Interviewer: The target is a GAD-like domain-containing protein from Rhizobium: MSAIPRRPLQEILDEFGPLKDGSTVSASQAEGYRGKLPDAMVDFWTEHGRGQWRDGLFWICDPEPVMPVVHALFAGDPEFDAARMVPFMRDAFGEVSLWHPKFKLITLKMNLGTVTTTDITTHVIEGVPPSMMIWR

The starting nanobody, numbered sequentially along its chain, is: QVQLVQSGGGLVQAGGSLRLSCAASVRVSDLQVVGWYRQAPGKQRELVADIFLFGVTDYADSGKGRFTISRDNAKNTVYLQMNRLKPEDTAVYYCHARLMFGGGEEAWGQGTQVTVSS

Predicted starting complex, target first:
């Protein structure tokens, strides 16, 4: 067992290589998400920025442009509390990964109109806008 | 399709320890979450522990402080270390995973019996 663990997202970099077609994230911007996203993601942004892997299959995205859409989709839902959800990743097939302090990883499947948590709870949502399919 | 092959388990006296293993057919770095569930006779399947692609862990209250989930990426294997076992921990334990890259593909291991004798 290693005495000093590897950075949590280094496994993804080892598998897919460096991000492409992305942008840098200042330390100040990244630190604004401390406590709202896993420390590993905040640190990843600071070191590697955002971008894509595998010819657009998988994107590490800026949450800010789509935050209002996420809040609208889950508005009034007492279980999810939309204000605490942070989108951070998406794939080419309409799957969006969001982080929640209680539910941890939430998956929004835009093509099915469903939301899944790690405990296999599924919620049906409506009206997912196409702009989330091209979110960068 | 992701396949999960479990090992470990068996009979142990109360207070003892067991380590469950779950070997994946894909790299564990390709999984959004890998975790352990258990089902005792006559009860619903319940979460025991999860580990996420970010290294964040989540534990059910029943095992918190006694159980540790970990992964070994070189071996594509996830472990559940269970210490200070109680008869109430007796159940069939299932490994579960969800693939990172869309489609929502999930997989379950075959299950392994853990029996804790008083």
């Amino acid at each position: 067992m290693s005495a000093i663990p590897r950075r949590p997202l280094q496994e993804i970099l080892d598998e897919f290589g460096p991000l492409k077609d992305g942008s840098t994230v200042s330390a100040s911007q990244a630190e604004g998400y401390r406590g709202k996203l896993p420390d590993a993601m905040v640190d990843f942004w600071t070191e590697h920025g955002r971008g894509q892997w595998r010819d657009g299959l998988f994107w590490i995205c800026d949450p800010e442009p789509v935050m209002p859409v996420v809040h609208a989709l889950f508005a009034g839902d007492p279980e999810f509390d939309a204000a605490r959800m942070v989108p951070f990743m998406r794939d080419a097939f309409g799957e969006v990964s969001l982080w929640h302090p209680k539910f941890k990883l939430i998956t929004l499947k835009m093509n099915l109109g469903t939301v899944t948590t790690t405990d296999i709870t599924t919620h049906v949502i409506e009206g997912v806008p196409p702009s989330m399919m091209i979110w960068r | 399709q992701v396949q999960l092959v479990q090992s470990g388990g068996g009979l142990v006296q109360a207070g003892g320890s067991l380590r469950l293993s779950c070997a994946a057919s894909v790299r564990v770095s390709d999984l959004q979450v890998v975790g352990w569930y258990r089902q005792a006779p006559g009860k619903q399947r319940e979460l025991v522990a999860d580990i996420f692609l970010f290294g964040v862990t989540d534990y059910a209250d029943s095992g918190k402080g006694r159980f540790t989930i970990s992964r070994d990426n070189a071996k594509n294997t996830v472990y559940l270390q269970m210490n200070r076992l109680k008869p109430e921990d007796t159940a069939v334990y299932y490994c579960h995973a969800r693939l990172m890259f869309g489609g929502g593909e999930e997989a379950w291991g075959q299950g392994t019996q853990v029996t804790v004798s008083s």

Designer: All structures and binding effects here are computer predictions, not measurements.

Interviewer: What do the binder mutations R27Y and L53E do together?

Designer: The variant ranks worse, so the starting design remains the parent. The binder's R27, in CDR1, forms a salt bridge with target E15, while its L53, in CDR2, grazes target P8, L9 and I12. The variant has no reliable pose, but losing the charge pair or putting an acid beside nonpolar residues could each be costly.

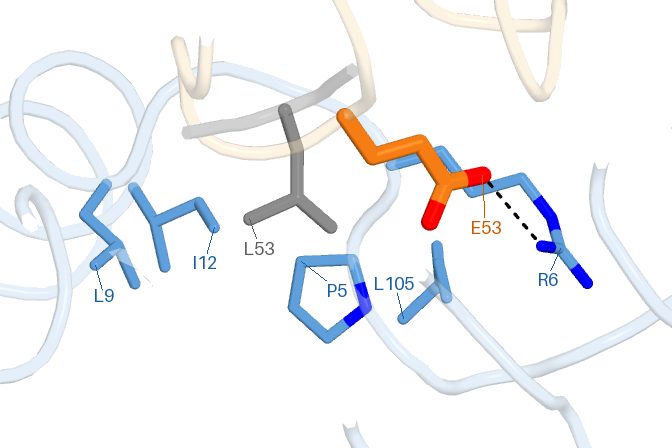
L53E near target P5, R6, L9, I12 and L105, with the old side chain gray, the new one orange and target residues blue. Only one of the repeated predictions is pictured each time, with dashes for its possible hydrogen bonds; the text goes by what most predictions agree on, which may be fewer bonds.

Interviewer: How about V56E in CDR2 with G102Y in CDR3?

Designer: The ranking is essentially unchanged, and neither is kept. In the parent, V56 rests against target W99, and G102 only brushes target D91 and E95. Where the new side chains sit is uncertain, so the contacts don't explain this tolerance.

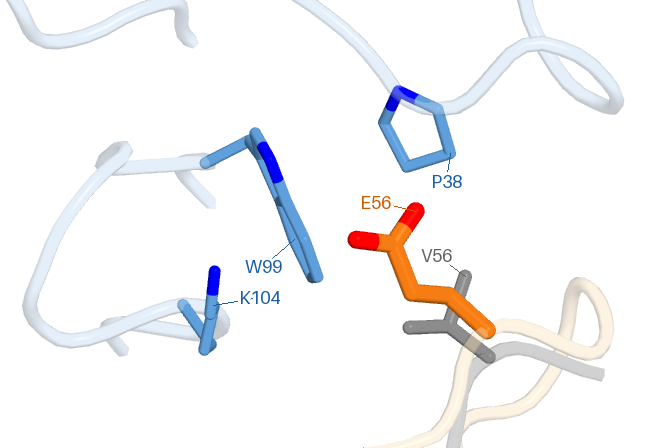
V56E beside target P38, W99 and K104.

Interviewer: And F52T alone, in CDR2?

Designer: The predicted effect is about neutral, so F52 stays. Its ring touches target W99, K104, L105 and T118, whereas threonine reaches only W99. Binder R71 also loses its salt bridge to target E11. New packing of binder V33 against target T118, and binder F101 against target M89, may compensate.

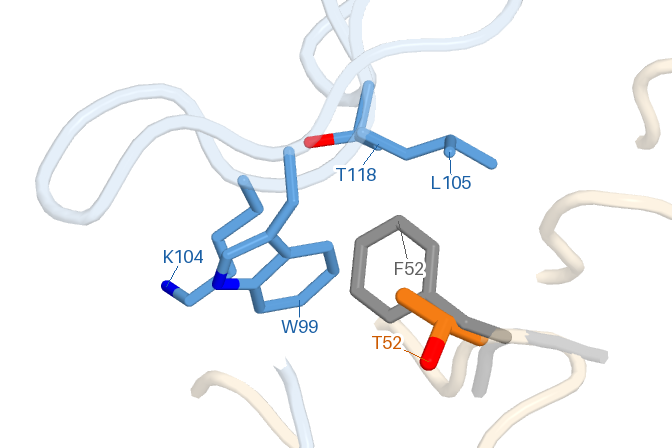
F52T among target W99, K104, L105 and T118.

Interviewer: What happens with D30T in CDR1?

Designer: It is predicted to strengthen binding, and this variant becomes the parent. Aspartate puts a negative charge near target E15, while the neutral threonine nestles against target E15 and F16. Relief of that repulsion probably helps, even though binder R71 loses its salt bridge to target E11.

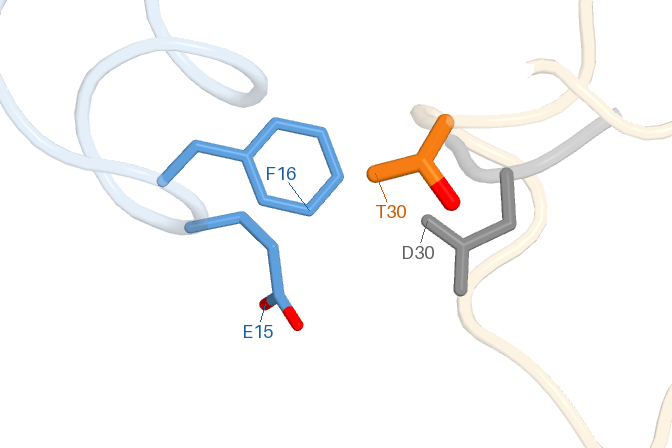
D30T next to target E15 and F16.

Interviewer: What about F52R with G104N in CDR3?

Designer: The predicted effect is strongly negative, and both are dropped. The parent's F52 lies against target W99, K104, L105 and T118, and its G104 makes a backbone hydrogen bond to target E95. The variant cannot be placed with confidence. Since threonine is tolerated at 52, ring loss alone is an unlikely cause. A positive charge near target K104, or the loss of a flexible glycine, is more plausible.

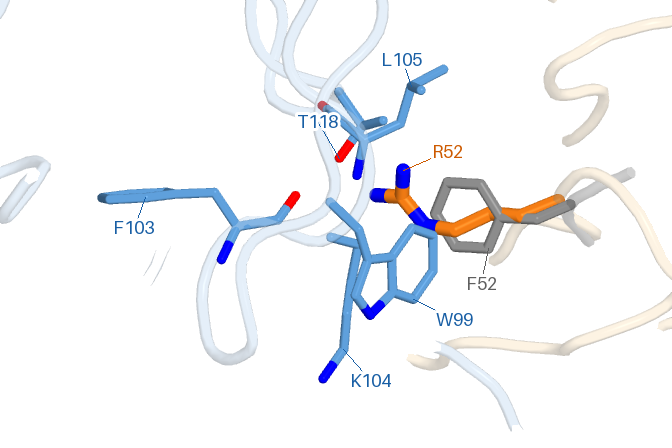
F52R laid onto the parent's pose, with target W99, F103, K104, L105 and T118.

Interviewer: How do F54I in CDR2 and G103I in CDR3 fare?

Designer: They rank worse, so the parent stands. Binder F54 fills a hydrophobic patch of target L9, P38, M41, F88 and W99, and isoleucine no longer reaches M41 or F88. Binder position 103 goes from skimming target D91, F93 and E95 to packing against F93 and L112, while binder V33 loses target L105. An underfilled patch is a likely cause, though neither mutation is isolated.

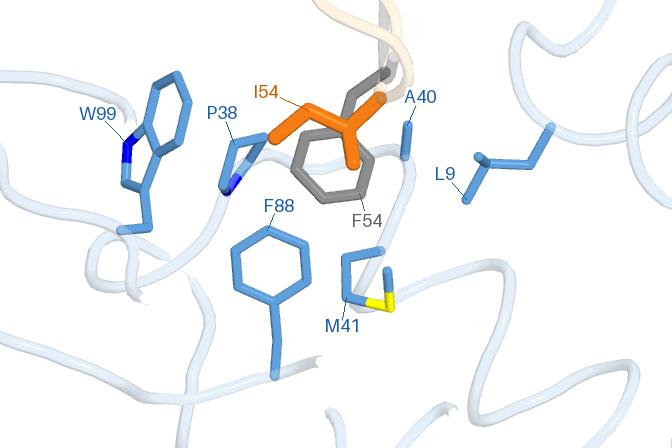
F54I among target L9, P38, A40, M41, F88 and W99.

Interviewer: Suppose R27Y is paired with R98N in CDR3?

Designer: That pair is predicted to weaken binding and is not kept. Binder R27's salt bridge to target E15 gives way to a glancing tyrosine contact. Binder R98 leans on target T107, but asparagine finds no steady partner. New contacts from binder V33 and D50 to target T118 apparently fail to make up for the two arginines.

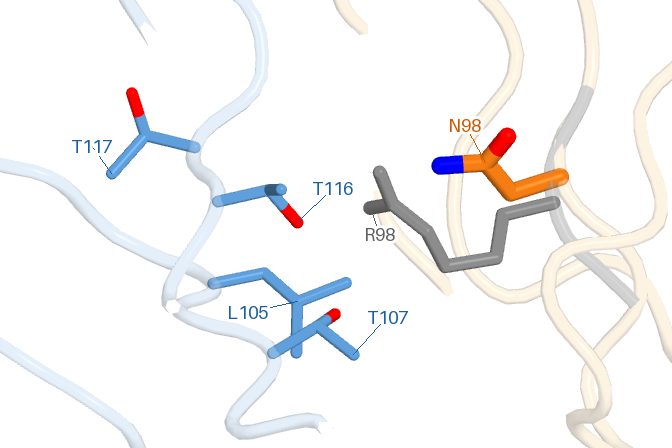
R98N with target L105, T107, T116 and T117.

Interviewer: What do L53V and the CDR3 mutation F101L do?

Designer: The variant ranks better, and both carry forward. In the parent, L53 touches target I12, and valine adds target L9. Binder F101 contacts target F16, L57 and F58; leucine keeps both phenylalanines and trades L57 for target W53 and M89. Binder V33 also gains target T118. The smaller hydrophobic side chains may fit more snugly, but the credit belongs to the pair.

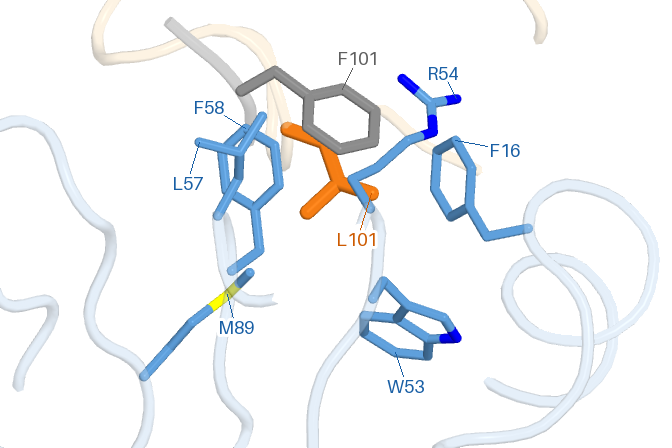
F101L among target F16, W53, R54, L57, F58 and M89.

Interviewer: And F54E combined with L101F?

Designer: This ranks far worse, leaving the parent in place. No dependable pose emerges. In the parent, F54 sits among target L9, P38, M41, F88 and W99, where burying a glutamate would probably be expensive. The variant also gives up the leucine that meets target F16, W53, F58 and M89, which may contribute.

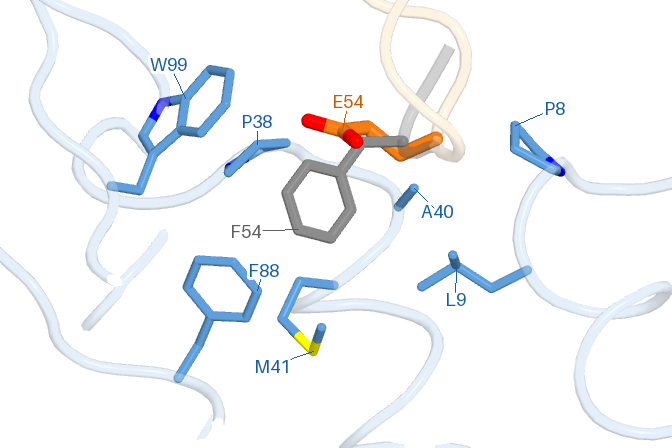
F54E laid onto the parent's pose, with target P8, L9, P38, A40, M41, F88 and W99.

Interviewer: What if L101F comes with T30E?

Designer: The predicted effect is negative, so neither is adopted. Unlike threonine, the glutamate misses target F16, and it brings a like charge beside target E15. Phenylalanine at 101 keeps target F16 and F58 but loses W53 and M89, and binder V53 loses target I12. Repulsion and poorer packing could both matter.

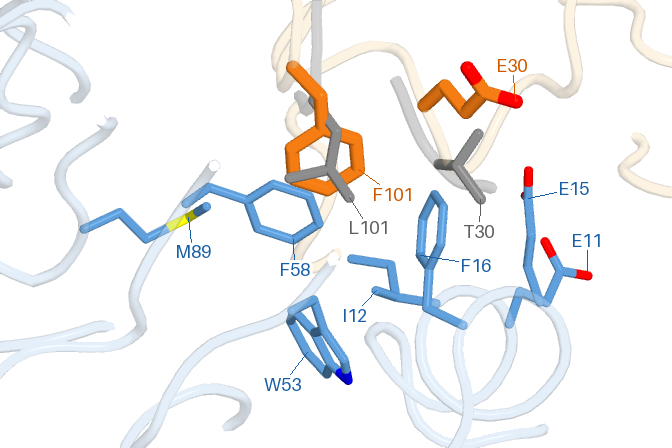
L101F and T30E with target E11, I12, E15, F16, W53, F58 and M89.

Interviewer: How does T30Y do by itself?

Designer: It ranks worse, and T30 stays. Tyrosine preserves the packing against target E15 and F16 and adds a hydrogen bond to E15. However, binder V33 loses target T118, and binder V53 loses target I12. The bulky ring may buy its local gain at the expense of fit elsewhere.

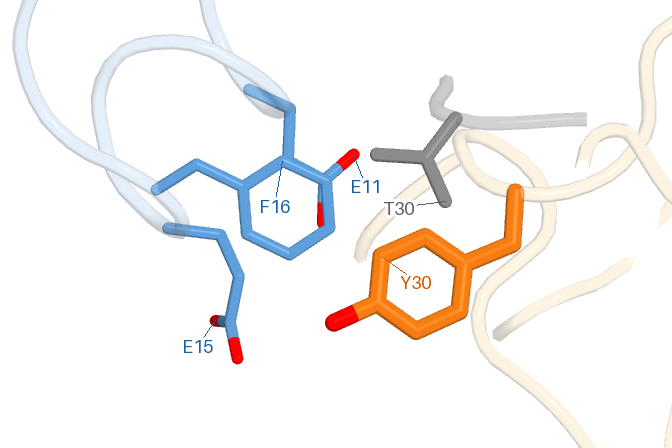
T30Y beside target E11, E15 and F16.

Interviewer: And S29Y, next door in CDR1?

Designer: It is predicted to weaken binding and is set aside. Like serine, tyrosine touches target E11, and it adds a hydrogen bond to target E15. But binder T30 comes away from target E15 and F16, and binder V53 from target L9, suggesting that the ring crowds its neighbors.

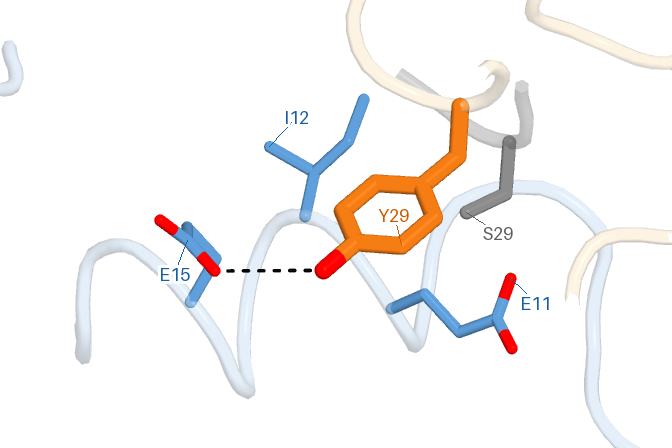
S29Y near target E11, I12 and E15.

Interviewer: What about T30K with Q32L, both in CDR1?

Designer: The predicted effect is positive, making this the parent. Lysine swaps threonine's contact with target F16 for I12 and forms a salt bridge with target E15. Leucine gives up glutamine's hydrogen bond to target S97, keeps target L105 and adds M89. Binder R27 moves from target E15 to E11, and binder M100 gains target L9, while binder V53 and V56 lose target I12 and P38, respectively. Charge pairing and hydrophobic packing may both help, but their shares are unknown.

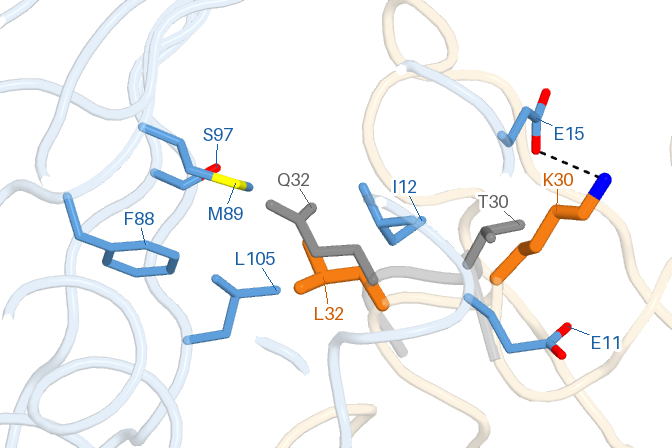
T30K and Q32L with target E11, I12, E15, F88, M89, S97 and L105.

Interviewer: How does V56I with L101F compare?

Designer: It ranks far worse, so the parent is unchanged. Isoleucine adds target P38 to valine's contact with W99, and phenylalanine adds target M89 to leucine's current partners, F16, W53 and F58. Those gains don't explain the result, but the pose also shifts. Binder G104 gains a backbone hydrogen bond to target E95, while binder R27, K30 and D58 lose packing with target E11, I12 and K104, respectively. The added bulk may unseat the binder.

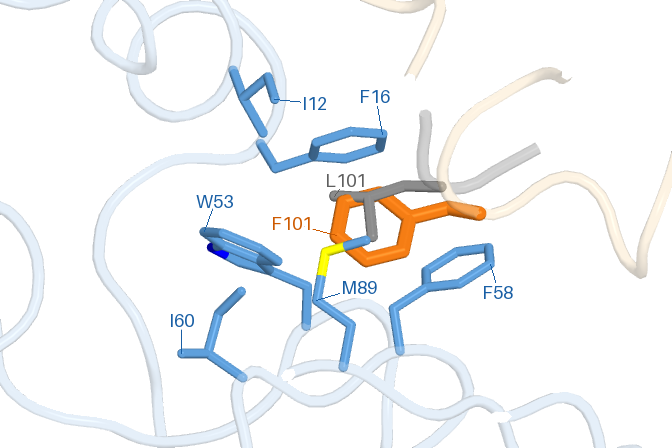
L101F among target I12, F16, W53, F58, I60 and M89.

Interviewer: What comes of V33H in CDR1 with H96Y in CDR3?

Designer: The variant ranks better, and both are kept. Histidine at 33 touches target T118 just as valine does, and neither residue at binder position 96 holds a steady target contact. Binder K30 loses its packing against target E15 but retains the salt bridge. These contacts don't account for the improvement.

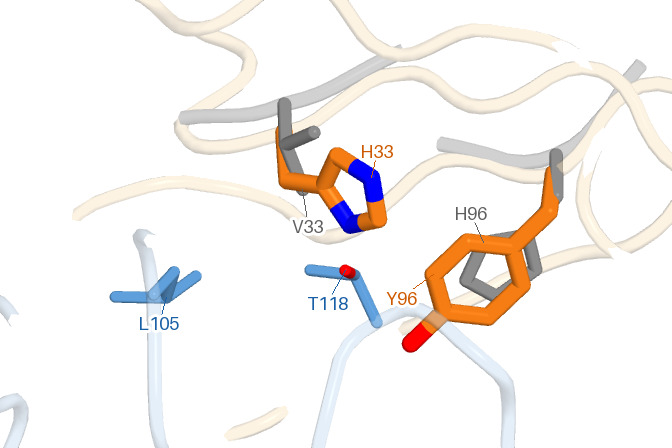
V33H and H96Y with target L105 and T118.

Interviewer: Which design is best overall?

Designer: That latest variant, which ranks far better than the start and has a confidently predicted interface. It carries D30K, Q32L, V33H, L53V, H96Y and F101L: QVQLVQSGGGLVQAGGSLRLSCAASVRVSKLLHVGWYRQAPGKQRELVADIFVFGVTDYADSGKGRFTISRDNAKNTVYLQMNRLKPEDTAVYYCYARLMLGGGEEAWGQGTQVTVSS

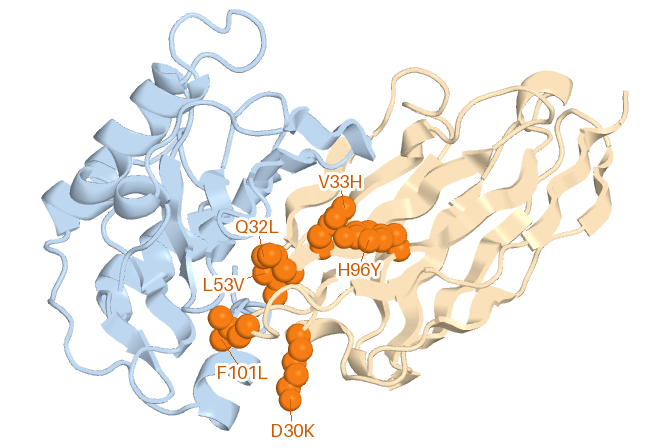
The whole final complex, with the target pale blue, the binder pale orange and side chains that differ from the start as orange spheres.

Interviewer: So what does this target want from a binder?

Designer: The predictions favor a hydrophobic center with well-matched side chains. Binder F54 supplies an aromatic ring for the patch around target M41, F88 and W99, and binder L101 fits against target F16, W53, F58 and M89. Every return to phenylalanine at 101 ranks worse, though always alongside another mutation. Binder L32, V53 and M100 extend the nonpolar surface, and position 52 accepts phenylalanine or threonine.

Opposite the target's acidic E11 and E15, the predictions favor positive charge, supplied by binder R27 and K30. Binder R98 pairs with target E95, while binder Y37 and D50 hydrogen-bond to target T118. Binder H33 and Y96 are favored as a pair, for unclear reasons.

The predictions argue against an acid at binder position 30 and tyrosine at 29 or 30. Judging only from paired mutations, they also disfavor tyrosine at 27, arginine at 52, and a smaller or charged residue at 54. An extra hydrogen bond appears to be a poor trade when it disturbs the surrounding packing.